# A helical minibinder meets a ParE toxin

Look first at the methionine that begins the target chain, a flexible, greasy side chain on a loop at one end of the binding site. From there, the site runs past a short strand and across helices that mix hydrophobic and acidic residues. Our target is toxin ParE1/3/4 from Caenispirillum bisanense.

Here is its sequence: MRKLRTTAVADETILDILSYSEETFGSLAADRYQALIVSALDDIATGASTSLVRWLRYGSRRLGLYHIRHSRTASAAGSRVKRPRHLVFFEVTADEIIVLGLVHETMDRPRALRRLLDPAAEPEAG

And here is our starting binder, 63 residues long: MSKKREKYKLRLELGLIKIAERIFLEEVKKNPGSKKSPEKIIEKYNWFKESIKELEERLKEVE

Computed backbone of the complex, before any changes:
């Protein structure tokens, strides 16, 4: 089983999302959203999510997008996030799953993903 | 860092270390003939328990 890690950018993005959620929707909503994000990372790490990942290639790099809505049912029905809005962007190497960041489902996805991969790079297809 | 942001950072760190702990435990179960010494396995197990306990204590201080 591959180790899971997050980049510093991914960590800061997650914290920004949760801070915004608390400011906008209150602490209960942010708590639930955080639990959903962690459940999504858990599903990615265990491979339970494999059929729900949109797989991408960037040269020799194997990249995935996973919408956190697919992990909603890890929470009890009364505690589920109603409208999850983010995808986890991650890379798979021989030894690791590397969480590169989260992107909002309405973002200009090619531009957002290119920034997470390399500021100078232009990914082929997404 | 605000107390609210520190709370979310600690919860994220706690979530990630628990995922890492489960991966480690599954690896130990899957590979009982592993080259790793029992001593190193016990050290890693204790490291997870101590790290989780510390994060839980810090989280109580900011909640």

The binder lays its first helix along the site. Every structure and every shift in binding we discuss is computed, and none has been checked by experiment. Each round makes several edits to the binder and compares the result with the best design so far, so the edits share any credit or blame.

## Round 1: glutamine in place of Arg11, tryptophan in place of Leu12, valine in place of Leu16

Predicted binding is weaker, so we keep the starting design. The tryptophan reaches further, to the target's Ile37, Val38 and Leu41, and the valine still meets target Thr6. But the binder's Tyr8 loses its hydrogen bonds, perhaps because the large ring shifts the helix. The salt bridge to target Asp31 passes from Arg11 to binder Lys7.

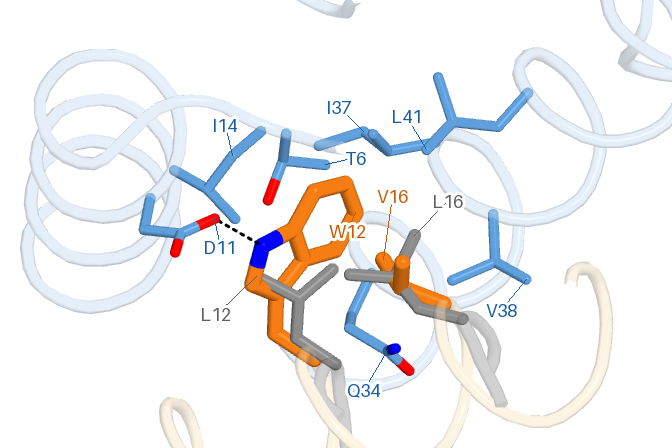
Tryptophan in place of Leu12 and valine in place of Leu16 near target Thr6, Ile14 and Leu41, with old side chains gray, new ones orange and target residues blue. Here and below, any dashes link polar atoms that lie close in one sampled model; some don't hold up in repeat predictions, and the text doesn't count them.

## Round 2: lysine in place of Glu13, lysine in place of Arg22, leucine in place of Ile23

This design scores above the start, and all three edits carry forward. Where the isoleucine met only target Met1, the leucine also rests against Ala45 and Thr46, plausibly a better fit. Lys22 preserves the salt bridge to target Asp42. Lys13 makes no lasting contact, though its charge may suit this acidic surface.

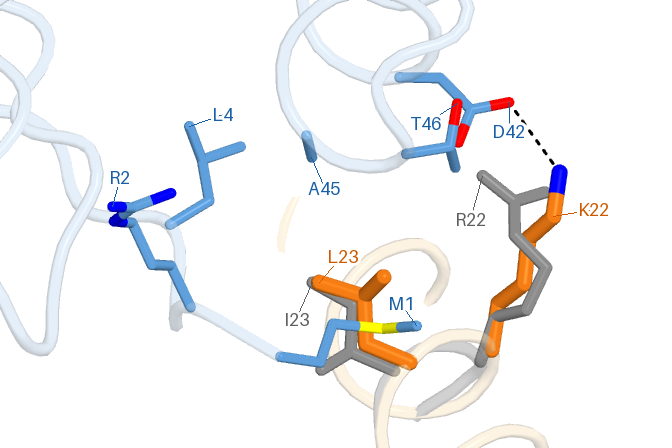
Leucine in place of Ile23 and lysine in place of Arg22, beside target Met1, Asp42, Ala45 and Thr46.

## Round 3: glutamate in place of Arg11, arginine in place of Lys22, phenylalanine in place of Glu27

These edits are expected to hurt badly. Position 11 now puts a negative charge beside target Asp31, turning attraction into likely repulsion. Arg22 still pairs with target Asp42, and position 27 only grazes target Met1, as before.

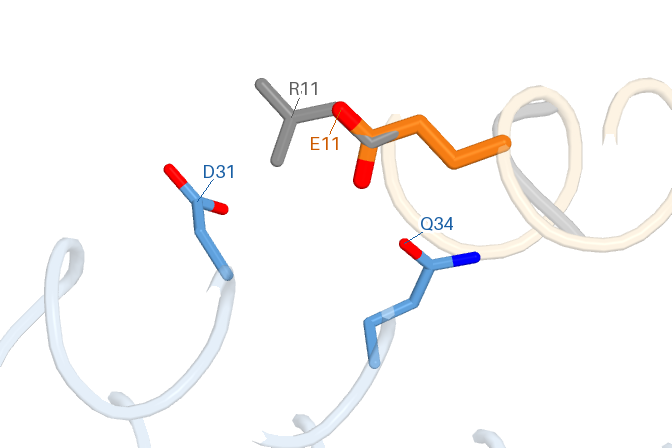
Glutamate in place of Arg11, next to target Asp31 and Gln34.

## Round 4: phenylalanine in place of Leu16, methionine in place of Ile19, isoleucine in place of Glu26

Predicted binding is far weaker, and the binder cannot be placed reliably. Leu16 had rested on target Thr6, and Ile19 among target Leu4, Leu41 and Asp42. Reshaping both may spoil the central fit, but we have no trustworthy new contacts to check.

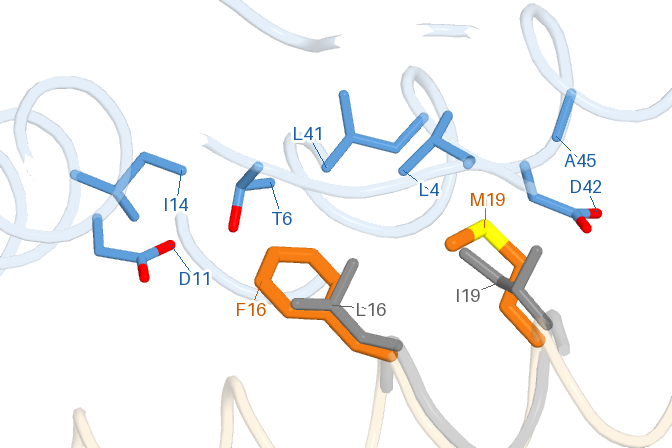
Methionine in place of Ile19 and phenylalanine in place of Leu16, near target Leu4, Thr6 and Leu41.

## Round 5: tyrosine in place of Lys4, threonine in place of Leu16, aspartate in place of Leu23

The variant scores far below the best design so far. The aspartate gives up target Ala45 and Thr46, the threonine leaves target Thr6, and binder Ile19 loses target Leu4. Short polar side chains probably cover this patch poorly. Tyr4 lies against target Glu22, whose salt bridge passes to binder Lys7.

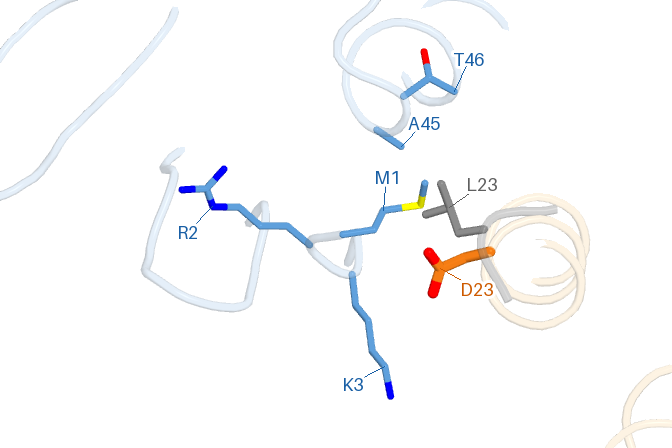
Aspartate in place of Leu23, near target Met1, Ala45 and Thr46.

## Round 6: aspartate in place of Arg5, glycine in place of Leu16, methionine in place of Ile19

We get much weaker predicted binding, with no dependable pose. Arg5 had paired with the target's Glu12 and Asp16, which should repel an aspartate. Glycine removes a packing side chain and tends to loosen helices, while methionine alters the contact with target Leu41. Any of these could contribute.

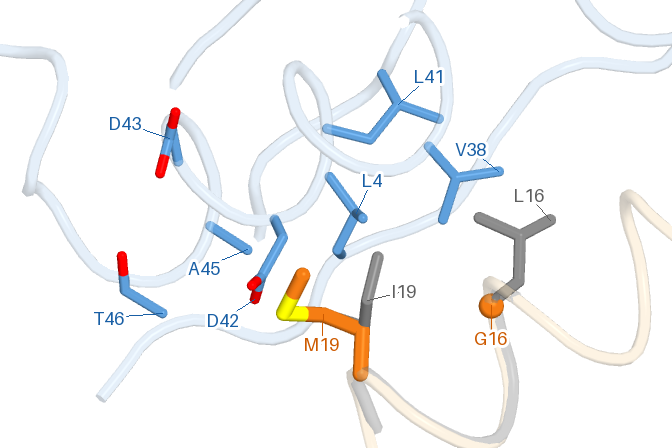
Methionine in place of Ile19 and glycine in place of Leu16, overlaid on the earlier pose near target Leu4 and Leu41.

## Round 7: phenylalanine in place of Lys7, asparagine in place of Tyr8, alanine in place of Leu16

Expect these to hurt a great deal; the binder's placement is again uncertain. Lys7 had only brushed target Asp31, but Tyr8 had covered target Leu18 and Ala30 and hydrogen-bonded to Glu22. Shrinking both Tyr8 and Leu16 probably removes too much packing.

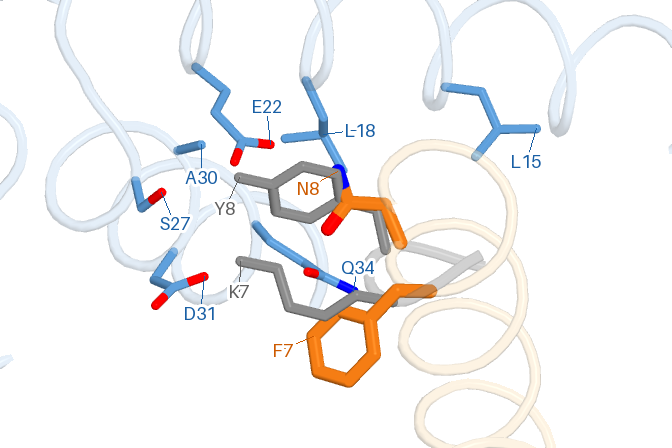
Asparagine in place of Tyr8 and phenylalanine in place of Lys7, near target Leu18, Glu22 and Asp31.

## Round 8: tyrosine in place of Lys9, asparagine in place of Ala20, alanine in place of Glu43

Predicted binding is stronger, and we carry all three forward. Ala20 had no stable contact, whereas the asparagine leans on target Leu4 and hydrogen-bonds to its backbone. Nearby, binder Leu16 now reaches that leucine too, and Lys13 engages target Thr6 and Asp11. A firmer hold on the strand may explain the gain. Tyr9 covers target Leu15, as the lysine did, and position 43, on the second helix, stays out of contact.

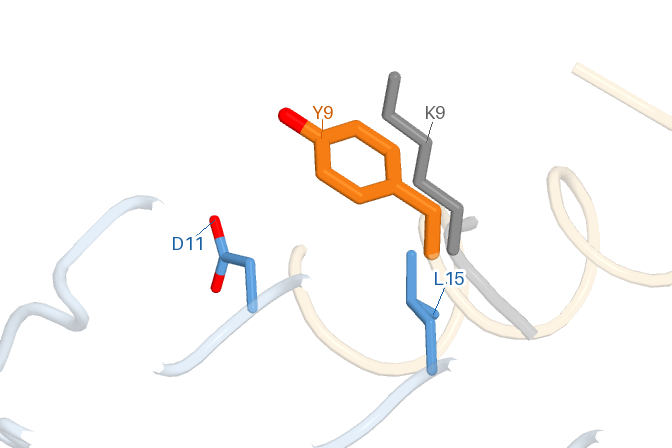
Tyrosine in place of Lys9, beside target Asp11 and Leu15.

## Round 9: tyrosine in place of Arg5, glycine in place of Leu16, alanine in place of Asn20

This one scores far below our new best, and no convincing pose emerges. Tyrosine cannot reproduce the salt bridges to target Glu12 and Asp16, and the other edits strip away side chains that held target Leu4. Two separate anchors are probably weakened together.

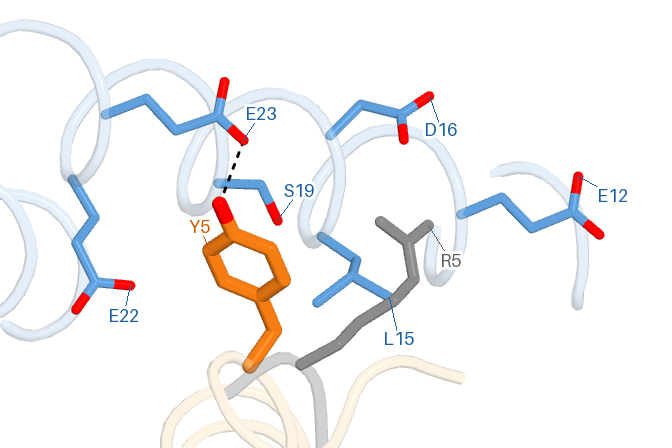
Tyrosine in place of Arg5, near target Glu12, Leu15 and Asp16.

## Round 10: phenylalanine in place of Tyr9, phenylalanine in place of Leu12, glutamine in place of Glu27

The edits are expected to hurt. Positions 9 and 27 keep their partners, target Leu15 and Met1. Phe12 trades target Asp11 for Thr6, Val38 and Leu41. Broader contact need not mean a better fit, and the contacts alone do not explain this loss.

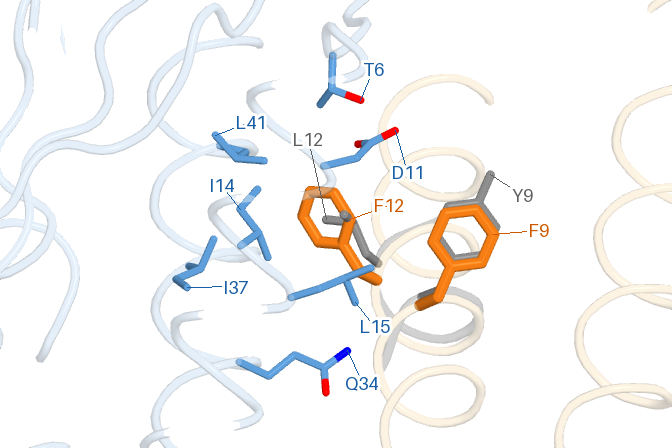
Phenylalanine in place of both Leu12 and Tyr9, near target Ile14, Leu15 and Leu41.

## Round 11: lysine in place of Tyr8, phenylalanine in place of Leu12, valine in place of Leu23

Here predicted binding is weaker. Lys8 forms a salt bridge with target Glu22, but binder Lys4 loses its own, and the tyrosine's contact with target Ala30 disappears. Phe12 sits as in the previous round, and the shorter valine misses target Thr46. The new charge pair seems only to replace an old one while packing suffers.

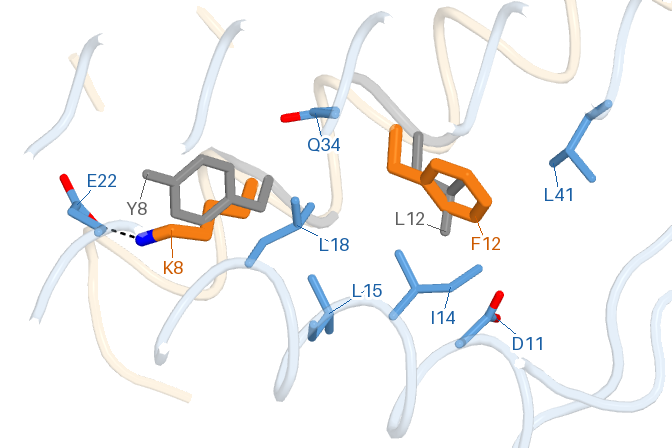
Lysine in place of Tyr8 and phenylalanine in place of Leu12, near target Ile14, Leu18 and Glu22.

## Round 12: glycine in place of Arg11, serine in place of Lys35, aspartate in place of Glu50

Predicted binding is about the same, so we keep the best design so far. The arginine's salt bridge to target Asp31 goes, but binder Lys7 takes it over, which may compensate. Positions 35 and 50, in a loop and the second helix, make no steady contact either way.

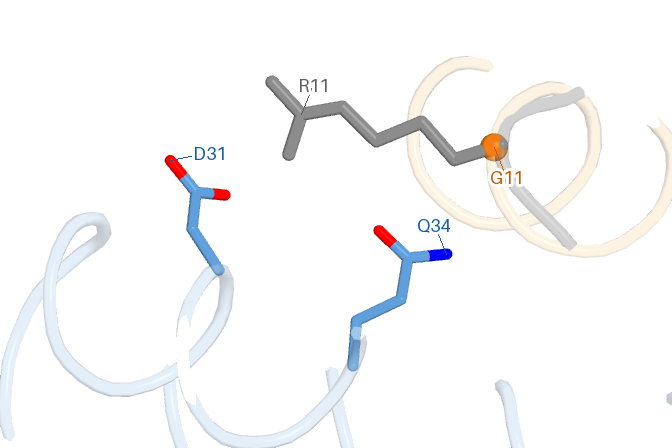
Glycine in place of Arg11, beside target Asp31 and Gln34.

## Round 13: arginine in place of Lys7, glutamate in place of Leu16, proline in place of Leu23

This design scores below the best so far. Glu16 leaves target Leu4 and Thr6 for target Arg5, and binder Ile19 also lets go of Leu4. Proline retains only target Met1 and may distort the helix. Position 7 remains unengaged, so lost packing is the likelier cause.

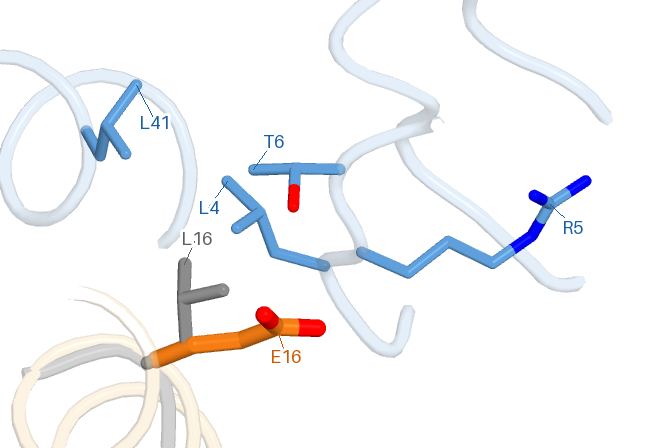
Glutamate in place of Leu16, near target Leu4, Arg5 and Thr6.

## Round 14: asparagine in place of Arg5, histidine in place of Arg11, methionine in place of Asn20

Predicted binding is much weaker. The salt bridges to target Glu12, Asp16 and Asp31 all vanish, and Asn5 offers only a hydrogen bond to target Ser19. Met20 still touches target Leu4 but loses the backbone hydrogen bond. Shedding so much polar pairing is probably costly.

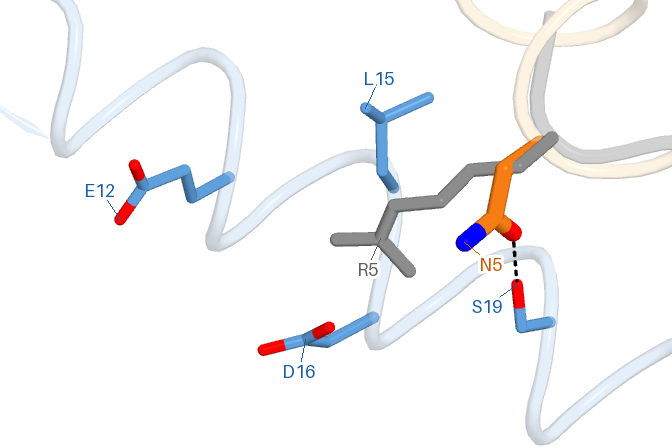
Asparagine in place of Arg5, near target Glu12, Asp16 and Ser19.

## Round 15: phenylalanine in place of Tyr9, isoleucine in place of Lys22, phenylalanine in place of Leu23

We expect this set to hurt. Isoleucine cannot pair with target Asp42, and Phe23 moves off target Met1 and Thr46 toward Arg2 and Lys3. Either change could matter, while Phe9 still covers target Leu15.

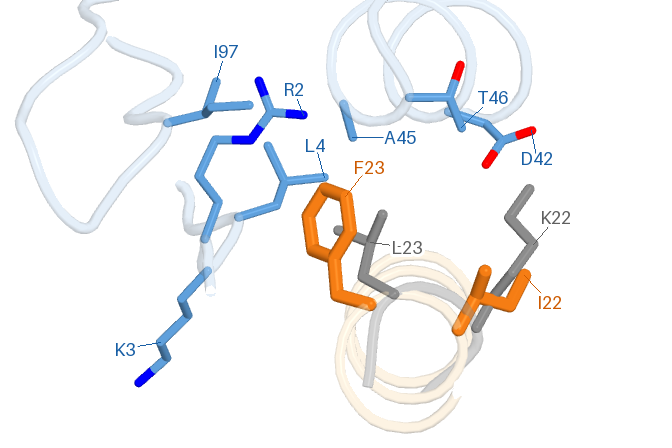
Phenylalanine in place of Leu23 and isoleucine in place of Lys22, near target Arg2, Lys3, Asp42 and Ala45.

## Round 16: alanine in place of Arg11, phenylalanine in place of Ile19, tyrosine in place of Phe24

The result scores far below the best design so far. Phe19 abandons target Leu41 for Ala45 and Thr46, and binder Lys22 loses target Asp42, suggesting that the ring fits awkwardly. Ala11 drops the salt bridge to target Asp31, with no substitute. Position 24 stays off the interface.

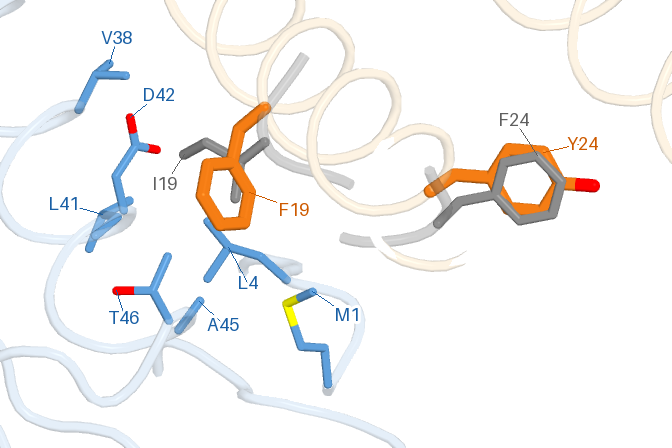
Phenylalanine in place of Ile19 and tyrosine in place of Phe24, with target Leu4, Leu41 and Asp42.

## Round 17: alanine in place of Tyr8, arginine in place of Tyr9, histidine in place of Asn20

Far weaker binding is predicted. Alanine still touches target Leu18 but cannot reach Glu22 or Ala30. Arg9 keeps target Leu15, and His20 keeps the backbone hydrogen bond, yet packing on target Leu4 and the bonds from binder Lys13 fall away. Both regions appear to loosen.

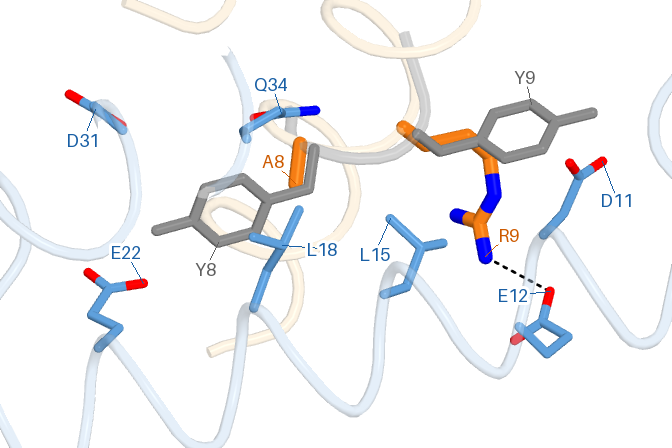
Alanine in place of Tyr8 and arginine in place of Tyr9, near target Leu15, Leu18 and Glu22.

## Round 18: glutamate in place of Arg11, tyrosine in place of Leu12, proline in place of Glu27

These are expected to hurt severely. Glutamate again faces target Asp31, and a salt bridge from binder Lys7 does not rescue the design. Tyr12 gains a hydrogen bond to target Asp11, but binder Tyr8 loses its hydrogen bonds, as it did with tryptophan here. Pro27 still touches target Met1, though it may strain the helix.

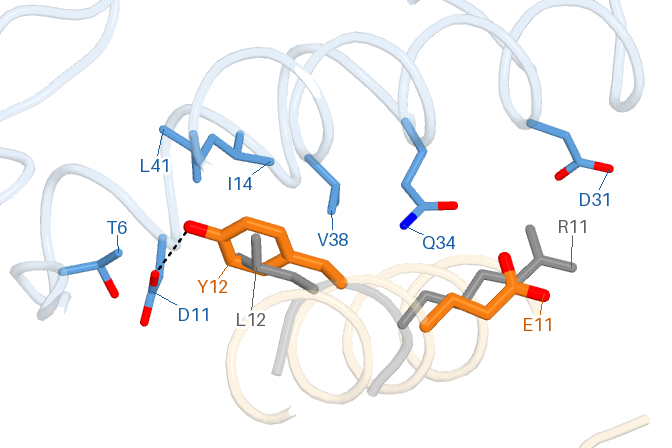
Tyrosine in place of Leu12 and glutamate in place of Arg11, near target Asp11, Ile14 and Asp31.

## Round 19: threonine in place of Arg11, lysine in place of Leu16, methionine in place of Glu27

The variant scores about level with the best design so far, which we keep. Lys16 gives up target Leu4 but takes over the bonds to Thr6 and Asp11 from binder Lys13. Binder Lys7 again picks up target Asp31, and Met27 stays on target Met1. These handovers may explain the even result.

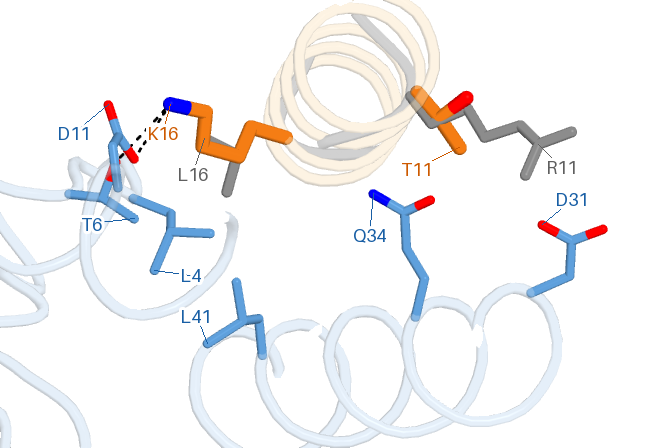
Lysine in place of Leu16 and threonine in place of Arg11, near target Thr6, Asp11 and Asp31.

## What this target wants from a binder

The best design overall comes from round 8 and includes the edits of round 2. It scores above the start, and its modelled interface is confident.

Here it is: MSKKREKYYLRLKLGLIKINEKLFLEEVKKNPGSKKSPEKIIAKYNWFKESIKELEERLKEVE

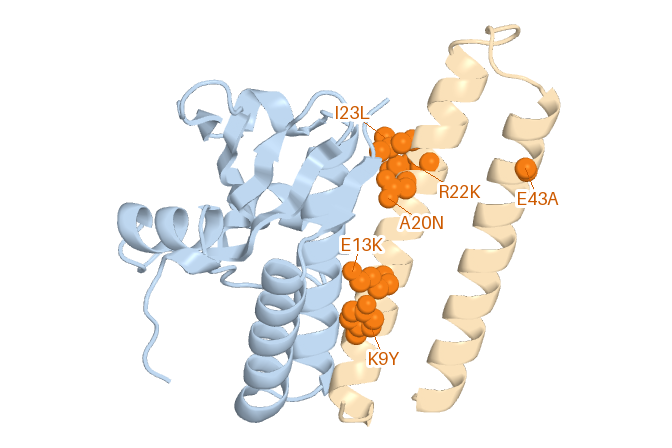
The final complex, with the target pale blue, the binder pale orange and side chains that differ from the start as orange spheres.

The predictions favor one helix with aliphatic side chains along its middle, though no edit is tested alone. Binder Leu12 meets target Ile14, Leu16 and Ile19 gather around target Leu4, and Leu23 covers target Met1, Ala45 and Thr46. Rings belong nearer the helix's start, with Tyr8 over target Leu18 and Glu22, and Tyr9 on target Leu15. Asn20 adds a hydrogen bond to the backbone of the target's strand.

Around that core, the predictions favor positive charges facing the target's acids: Lys4 for Glu22, Arg5 for Glu12 and Asp16, Arg11 for Asp31, Lys13 for Asp11, and Lys22 for Asp42. Some of these jobs appear transferable, with Lys7 standing in for Arg11, or a lysine at 16 for Lys13.

They argue against acids at binder positions 5, 11, 16 and 23, aromatic rings at 12, 16, 19 and 23, and shrinking Tyr8, Leu16 or Leu23. When a larger side chain reaches more of this target, check what its neighbors give up.